# Reading an antibody interface on acyl carrier protein

The starting design was an antibody Fv, modelled against an acidic, largely helical face of an acyl carrier protein from the Terrabacteria group.

Target sequence: MNNLDKIKNIVAENLGCSVEELDENTNLIEDLKADSLDIVELTMAIEEEFGISIKDEDIEKINTIGNILEYVEK

Starting design: VH: EVQLVQSGAEVKKPGSSVKVSCKASGGSFRYSVISWVRQAPGQGLEWMGGILTVLGIINYAQKFQGRVTITADESTSTAYMELSSLRSEDTAVYYCARLVLGPSGYWSWGQGTLVTVSS VL: NFMLTQPHSVSESPGKTVTISCTRSSGSIRPKDLYWYQQRPGSAPTTVIYRELRLRSGVPDRFSGSIDSSSNSASLTISGLKTEDEADYYCQSSDGPRLLFVFGGGTKLTVL

Backbone model:
Amino acid sequence: MNNLDKIKNIVAENLGCSVEELDENTNLIEDLKADSLDIVELTMAIEEEFGISIKDEDIEKINTIGNILEYVEK
Amino acid sequence: EVQLVQSGAEVKKPGSSVKVSCKASGGSFRYSVISWVRQAPGQGLEWMGGILTVLGIINYAQKFQGRVTITADESTSTAYMELSSLRSEDTAVYYCARLVLGPSGYWSWGQGTLVTVSS
Amino acid sequence: NFMLTQPHSVSESPGKTVTISCTRSSGSIRPKDLYWYQQRPGSAPTTVIYRELRLRSGVPDRFSGSIDSSSNSASLTISGLKTEDEADYYCQSSDGPRLLFVFGGGTKLTVL
């Protein structure tokens, strides 16, 4: 399973949406109506899956699934 | 094990301020919501406000807006609540409660801090 | 904002079953945001039910939670009532900003 597919699964589980409706351009707030707690919980799930630490200031820069992918693949 | 230890009981005069501390141990303080709740004698639980520590987002209940200040110090894993312009009706037990975010998280409560406001 | 409405008090005999309701005024009750607390006199509240209707470790399995979407309400059910269950019970939830926490008014359970 590639990184994008892993990220889409995590987003679908955490926000309660269908994986089939997600792509790199999907906006977490505008399209999926995520709030600040959703974003933080999603950040925690991403950190756990990929074994990374996301800086506090970078959490606010995560707006799309593509943004998550770019962060993970650094 | 998540534990919250609050500062000790206080007796205050009307018009003064009180600052209650809440030291958290266990779990991630960074990924926590710290909530402050009070309970006047014989009354129910009344939410005062809370902070999402990682983003520093603070919300206050409208009743307390302008009198309450909530802060958190990540380096000491301690949250604070300060209530100003105290009145006799502010006599209550003040609780902090912490939710460590994530699927297994639940609210853990501090032991409570009695604040008595009397002349 | 929304409100959580609970009955002021409920009572029932030992060994029987009681249900405490918690009705949300607007927006849907979500299992991940619903909590139930027990508070005995002189003590801090303790969690009984947390997200996804899970029981906190150490809470007897005669306690259970449920949600009825059609009435937008949650219920705490206690079967096999014991005198030690006599306490105040609060439901709690949050909304979109999530830092706006709402408590129900509390329900005093008396075991006669």

Residues are numbered sequentially along each chain, not by an antibody scheme. Every structure and binding outcome here was predicted by computation, and none was measured.

The heavy chain covered a hydrophobic patch. Its Leu52, Val54 and Leu55 lay across target Ser36, Leu37, Val40 and Ile59, while its Tyr31 and Leu101 both reached target Val40 and Met44. Around the edge, heavy-chain Arg30 paired with target Asp56, and the backbone of heavy-chain Gly102 hydrogen-bonded to target Glu41. Light-chain Lys32, Arg51 and Arg98 supplied salt bridges to a cluster of target acids, Asp35, Asp38 and Glu41.

A script chose the edits, building each variant on the best design so far, called the parent.

## CDR-H2 and the light-chain loops

Heavy-chain p.Val54Lys weakened the modelled interaction. Valine had rested against target Val40, and lysine kept that contact while adding a salt bridge to target Asp56. The new pairing may not have repaid the cost of drawing a charge out of water beside a hydrophobic patch.

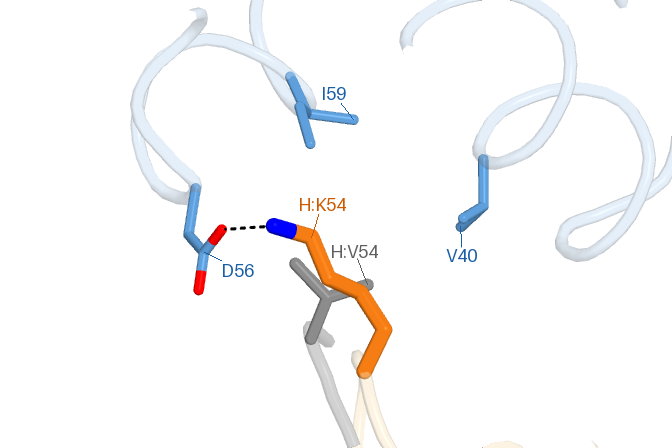
Heavy-chain p.Val54Lys beside target Val40, Asp56 and Ile59, with the old side chain in gray, the new one in orange and target residues in blue. Throughout, dashed lines are the polar contacts of just the one model drawn; the description keeps to bonds found in a majority of the models.

Together, heavy-chain p.Ile57Met and light-chain p.Pro97Tyr strengthened the modelled interaction. Isoleucine had only grazed target Ser36, and proline target Asp35, whereas each replacement settled against its neighbour. Light-chain Arg30 gained a salt bridge to target Asp35, although light-chain Asp33 also drew near that acid, and light-chain Arg98 let go of target Leu37 and Asp38. Closer packing plausibly helped, but neither edit was tested alone. This variant became the parent.

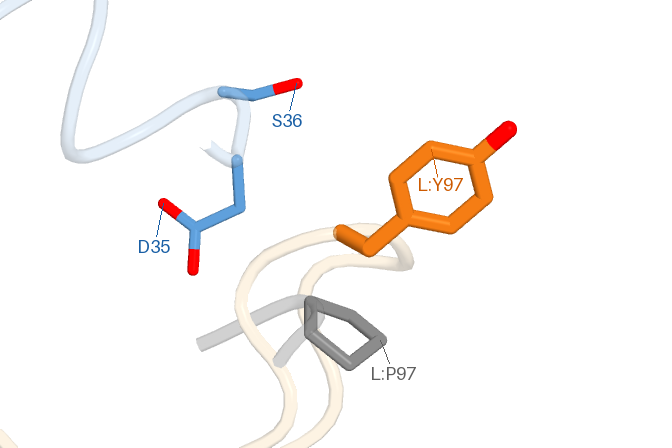
Light-chain p.Pro97Tyr next to target Asp35 and Ser36.

With light-chain p.Leu53Asn, the modelled interaction stayed about the same. Neither side chain at this CDR-L2 position made lasting contact with the target, which probably explains the indifference. The edit was not kept.

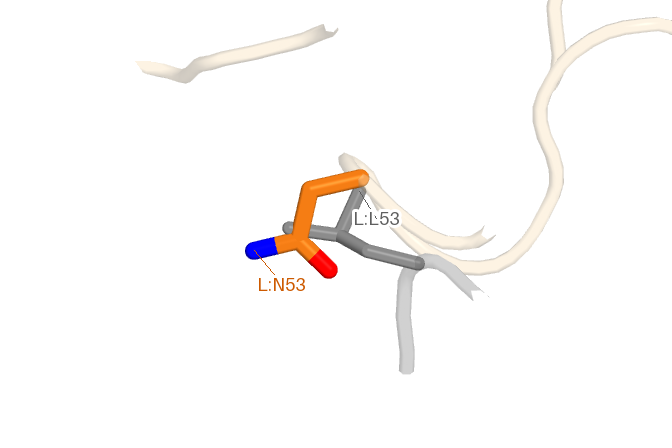
Light-chain p.Leu53Asn, with no target residue near enough to draw.

Heavy-chain p.Leu52Trp made the modelled interaction far weaker. Leucine had sat against target Leu37, but with tryptophan the antibody could not be placed reliably. The large indole may have been too much for the space, though there were no dependable new contacts to confirm it.

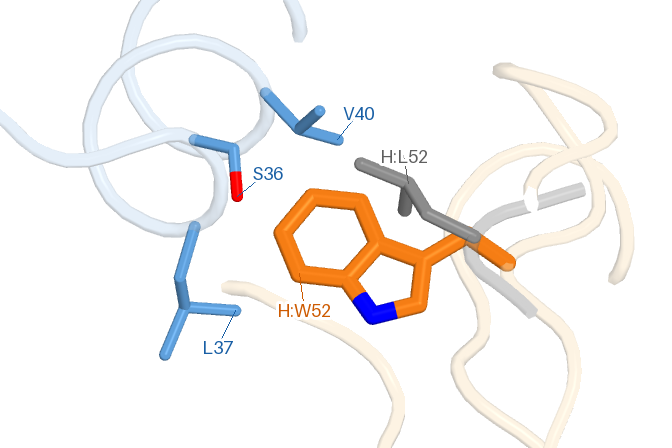
Heavy-chain p.Leu52Trp with target Ser36, Leu37 and Val40.

Light-chain p.Tyr97Glu left the modelled interaction essentially unchanged. Tyrosine had leaned on target Asp35, while glutamate only brushed that residue and target Ser36. The ring therefore seemed dispensable, although the parent retained it.

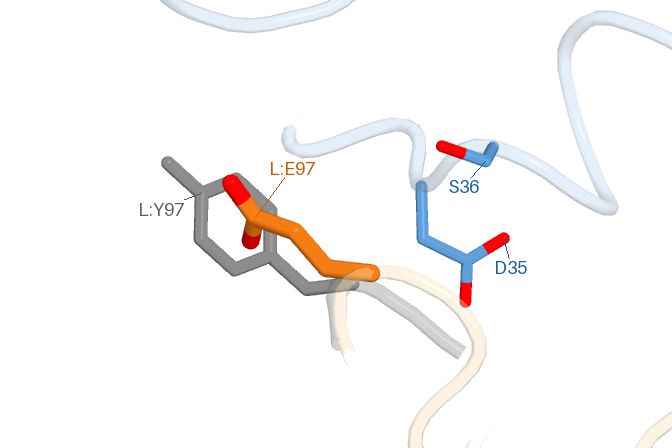
Light-chain p.Tyr97Glu beside target Asp35 and Ser36.

## The hydrophobic patch and its acidic rim

In CDR-H3, heavy-chain p.Leu101Ile gave a weaker modelled interaction. Leucine had touched target Leu37, Val40 and Glu41. Isoleucine exchanged target Leu37 for Met44, and the backbone hydrogen bond from heavy-chain Gly102 to target Glu41 disappeared. Branching closer to the backbone may have nudged the loop out of position.

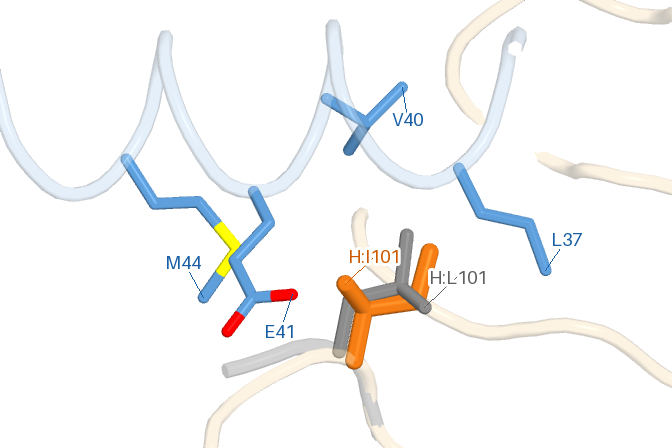
Heavy-chain p.Leu101Ile among target Leu37, Val40, Glu41 and Met44.

A variant combining heavy-chain p.Val54Ile, p.Leu55Phe and p.Gly102Lys with light-chain p.Gly96Arg had a much weaker modelled interaction. In the heavy chain, position 54 shifted from target Val40 to Ile59, position 55 kept both but lost target Glu60, and Met57 left target Ser36. Heavy-chain Lys102 met target Met44 in place of the hydrogen bond to target Glu41.

Where glycine had scarcely reached the target, light-chain Arg96 contacted target Leu37 and formed salt bridges with target Asp35 and Asp38. Those gains did not rescue the combination, and no single edit could be blamed.

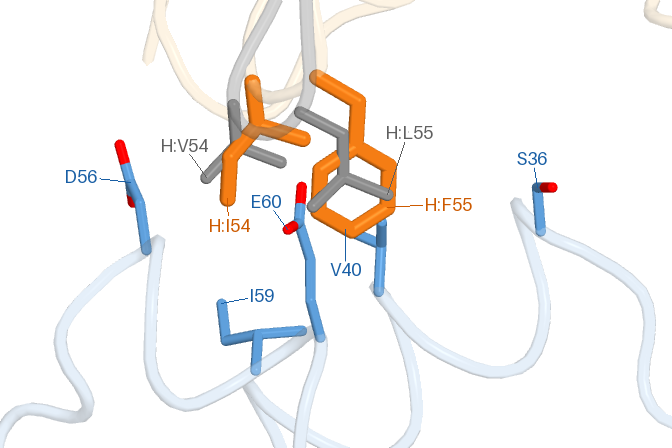
Heavy-chain p.Leu55Phe and p.Val54Ile with target Ser36, Val40, Asp56, Ile59 and Glu60.

After light-chain p.Lys32Val, the modelled interaction got weaker. Lysine had paired with target Asp38 and Glu41 and hydrogen-bonded to the backbone of target Asn14, whereas valine found no stable partner. Light-chain Asp33 no longer sat close to target Asp35, but that relief apparently counted for less than the lost positive charge.

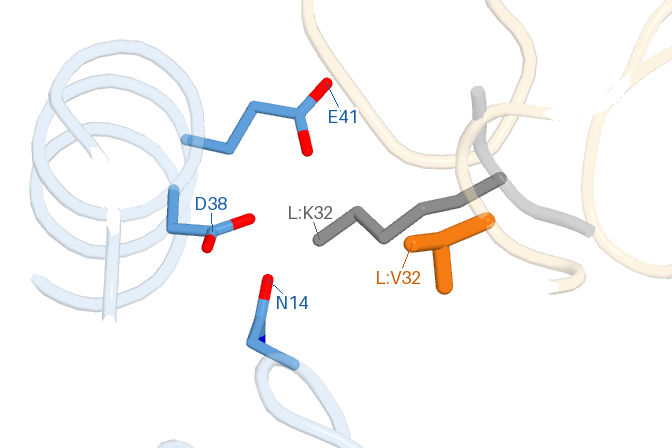
Light-chain p.Lys32Val with target Asn14, Asp38 and Glu41.

Heavy-chain p.Leu101Met made little difference to the modelled interaction and was not carried forward. Methionine kept leucine's contact with target Glu41 but not those with target Leu37 and Val40, while heavy-chain Tyr31 gained packing against target Thr43 and Glu47. Unlike isoleucine, this flexible, unbranched side chain spared the neighbouring backbone hydrogen bond, which may be why it was tolerated.

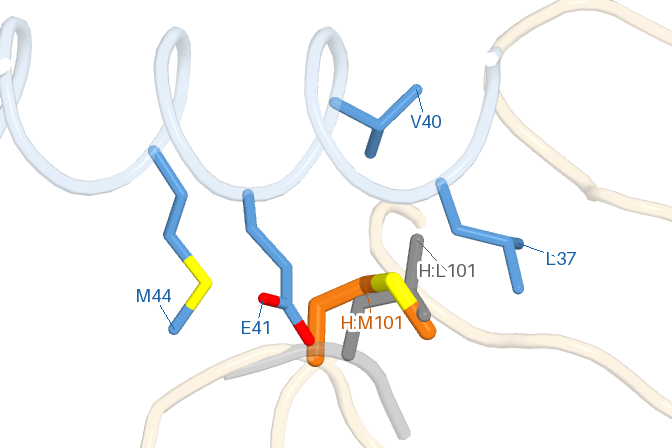
Heavy-chain p.Leu101Met among target Leu37, Val40, Glu41 and Met44.

Heavy-chain p.Arg30Glu, p.Tyr31Phe, p.Leu52Trp and p.Leu55Lys arrived together, and the modelled interaction weakened sharply. No trustworthy arrangement of the complex emerged. Judging from the parent, the edits reversed the charge facing target Asp56, removed the hydroxyl available to target Glu47, added bulk at target Leu37 and put a charge beside target Val40 and Ile59. The tryptophan had been very damaging alone, so the cost of the others remained unknown.

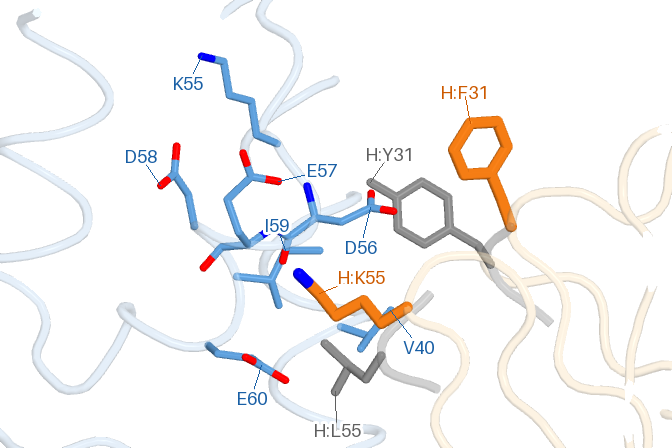
Heavy-chain p.Leu55Lys and p.Tyr31Phe laid onto the parent's pose, with target residues including Val40, Asp56, Ile59 and Glu60.

The CDR-H1 edit heavy-chain p.Val33Ala weakened the modelled interaction. Both valine and alanine only skimmed target Leu37, so the contacts did not explain the loss.

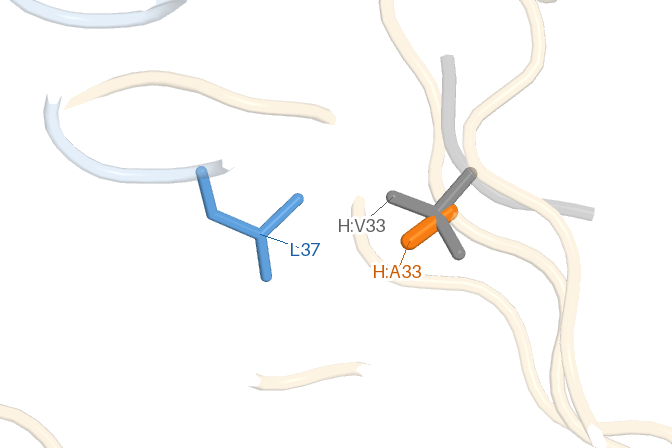
Heavy-chain p.Val33Ala near target Leu37.

With heavy-chain p.Leu101Tyr, the modelled interaction became far weaker. Tyrosine held on to target Val40 and Glu41 but lost target Leu37. Heavy-chain Tyr31 made the same gains as in the methionine variant, yet this time heavy-chain Gly102 lost its hydrogen bond to target Glu41. Across the replacements at position 101, losing that bond went with a weaker prediction, and the ring's bulk may have added to the penalty.

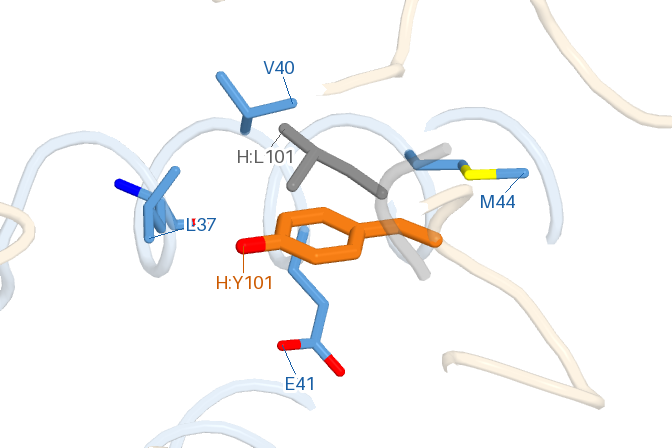
Heavy-chain p.Leu101Tyr among target Leu37, Val40, Glu41 and Met44.

## Around CDR-H1 and CDR-H2

Heavy-chain p.Thr53Ile made the modelled interaction stronger and was carried into the parent. Neither threonine nor isoleucine consistently touched the target, leaving the gain unexplained by contacts. An effect on the shape of CDR-H2 was one possibility.

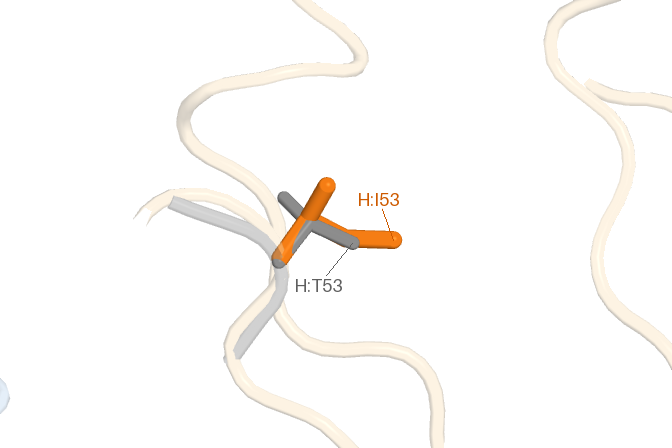
Heavy-chain p.Thr53Ile, with no target residue within drawing range.

Combining heavy-chain p.Tyr31Lys and p.Ser104Asp with light-chain p.Arg30Ser and p.Ser94Tyr strengthened the modelled interaction, and this variant became the parent. Heavy-chain Lys31 stayed against target Met44, gave up target Val40 and replaced tyrosine's hydrogen bond to target Glu47 with a salt bridge. Light-chain Tyr94 reached target Leu37, where serine had made no lasting contact. Light-chain position 30 lost its salt bridge to target Asp35, and heavy-chain position 104 remained unengaged.

The surroundings adjusted too. Heavy-chain Val33 took over from heavy-chain Leu52 against target Leu37, light-chain Lys32 picked up target Asp35, and light-chain Gly96 formed a backbone-to-backbone hydrogen bond with target Ser36. The benefit could not be assigned to any one edit.

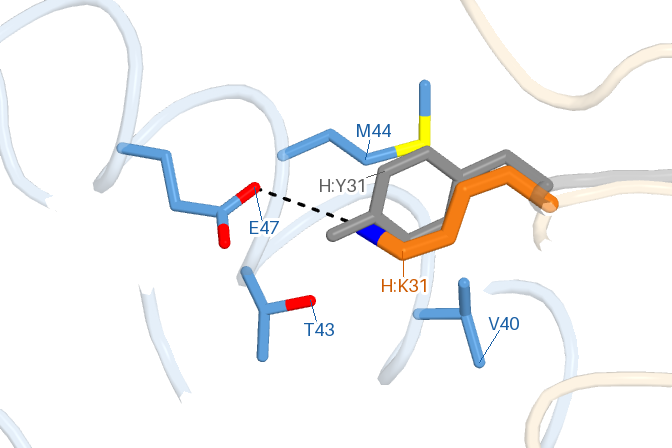
Heavy-chain p.Tyr31Lys with target Val40, Thr43, Met44 and Glu47.

Heavy-chain p.Arg30His and p.Val33Ile, joined by light-chain p.Lys32Asn and p.Arg51Asp, left the modelled interaction far weaker. The complex had no dependable geometry. In the parent, the replaced arginines and lysine had paired with target Asp35, Asp38, Glu41 and Asp56, and the valine had touched target Leu37. Stripping positive charge and adding an acid opposite this surface was a likely cause, though the larger isoleucine could have contributed.

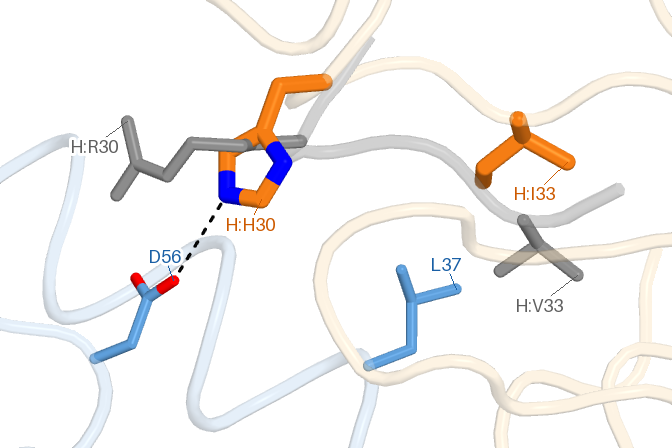
Heavy-chain p.Arg30His and p.Val33Ile with target Leu37 and Asp56.

## The glycines of CDR-L3 and CDR-H3

Light-chain p.Gly96Phe greatly weakened the modelled interaction. Glycine had hydrogen-bonded to the backbone of target Ser36, while the variant could not be positioned with any certainty. Such a close approach between backbones probably left no room for a ring.

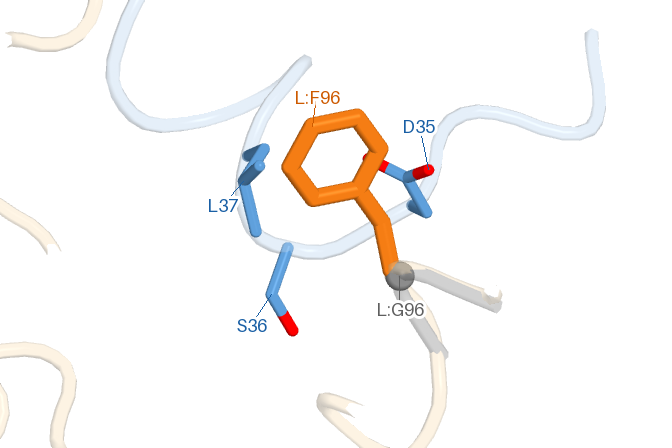
Light-chain p.Gly96Phe laid onto the parent's pose, beside target Asp35, Ser36 and Leu37.

Heavy-chain p.Gly102Asp produced a weaker modelled interaction. Like lysine earlier, aspartate touched target Met44 and lost the backbone hydrogen bond to target Glu41. Heavy-chain Lys31 gained contacts with target Val40 and Thr43, and heavy-chain Leu52 with target Val40, while light-chain Tyr97 lost its packing against target Lys33. A side chain here may have disturbed the loop, with repulsion from target Glu41 a possible extra cost for an acid.

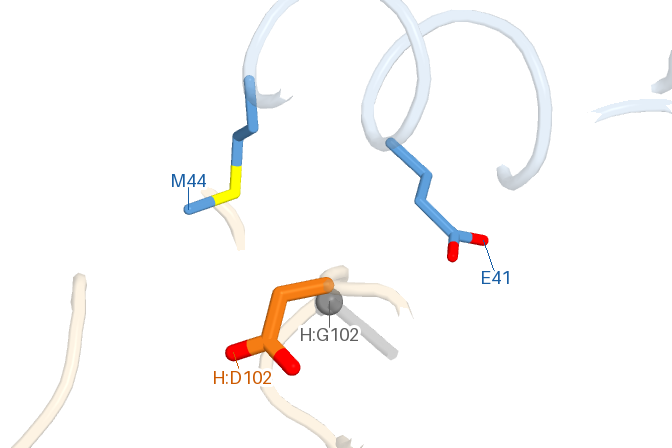
Heavy-chain p.Gly102Asp beside target Glu41 and Met44.

Pairing heavy-chain p.Val33Ile with light-chain p.Gly96Asn made the modelled interaction much weaker. The original residues had engaged target Leu37 and the backbone of target Ser36, respectively, and the variant yielded no reliable placement to compare. Crowding at the glycine would fit the arginine and phenylalanine variants, but the isoleucine was never tested alone and could have shared the blame.

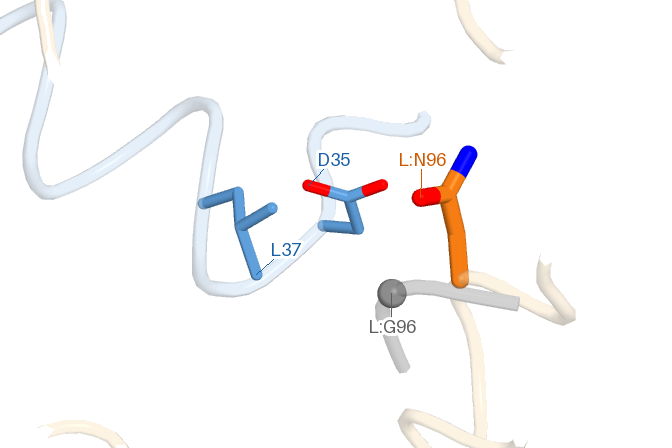
Light-chain p.Gly96Asn laid onto the parent's pose, with target Asp35 and Leu37.

## The whole interface

The best design carried heavy-chain p.Tyr31Lys, p.Thr53Ile, p.Ile57Met and p.Ser104Asp, with light-chain p.Arg30Ser, p.Ser94Tyr and p.Pro97Tyr. Its modelled interaction was far stronger than the starting design's, and its interface was predicted with confidence, although heavy-chain Glu74 in the framework lay near the like charge of target Asp56.

Final design: VH: EVQLVQSGAEVKKPGSSVKVSCKASGGSFRKSVISWVRQAPGQGLEWMGGILIVLGMINYAQKFQGRVTITADESTSTAYMELSSLRSEDTAVYYCARLVLGPDGYWSWGQGTLVTVSS VL: NFMLTQPHSVSESPGKTVTISCTRSSGSISPKDLYWYQQRPGSAPTTVIYRELRLRSGVPDRFSGSIDSSSNSASLTISGLKTEDEADYYCQSYDGYRLLFVFGGGTKLTVL

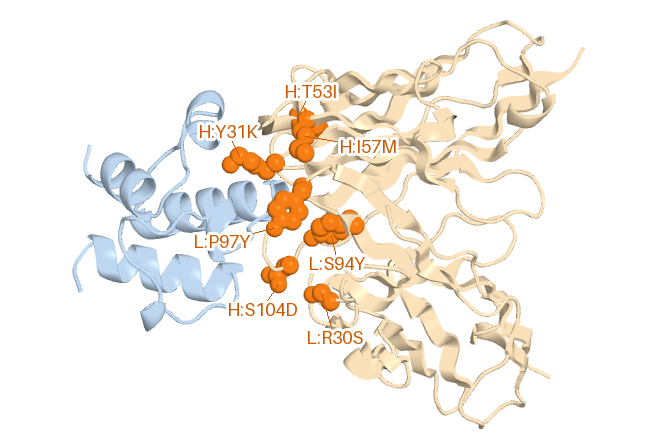
The final complex, with the target in pale blue, the binder in pale orange and side chains that differ from the start as orange spheres.

The predictions favored moderately sized hydrophobic side chains over target Ser36, Leu37, Val40 and Ile59. Heavy-chain Val33, Leu52, Val54, Leu55, Met57 and Leu101 provided that cover, joined by the ring of light-chain Tyr94. Fit mattered: in the heavy chain, methionine was tolerated at 101, but isoleucine or tyrosine there, tryptophan at 52, alanine at 33 and lysine at 54 were disfavored. Heavy-chain Ile53 helped without a steady contact, and light-chain position 97 accepted tyrosine or glutamate.

Around that patch, the predictions favored positive charges facing the target's acids: heavy-chain Arg30 at target Asp56, heavy-chain Lys31 at target Glu47, light-chain Lys32 at target Asp35 and Asp38, and light-chain Arg51 at target Glu41. Of these, only light-chain Lys32 was tested by itself, and an added salt bridge was no guarantee of a gain.

They also favored glycine where the binder's backbone met the target, at heavy-chain 102 against target Glu41 and light-chain 96 against target Ser36. On this computed evidence, the things to avoid were side chains on those glycines, oversized replacements for the central leucines, and the loss of positive charge along the acidic rim without another residue to take over.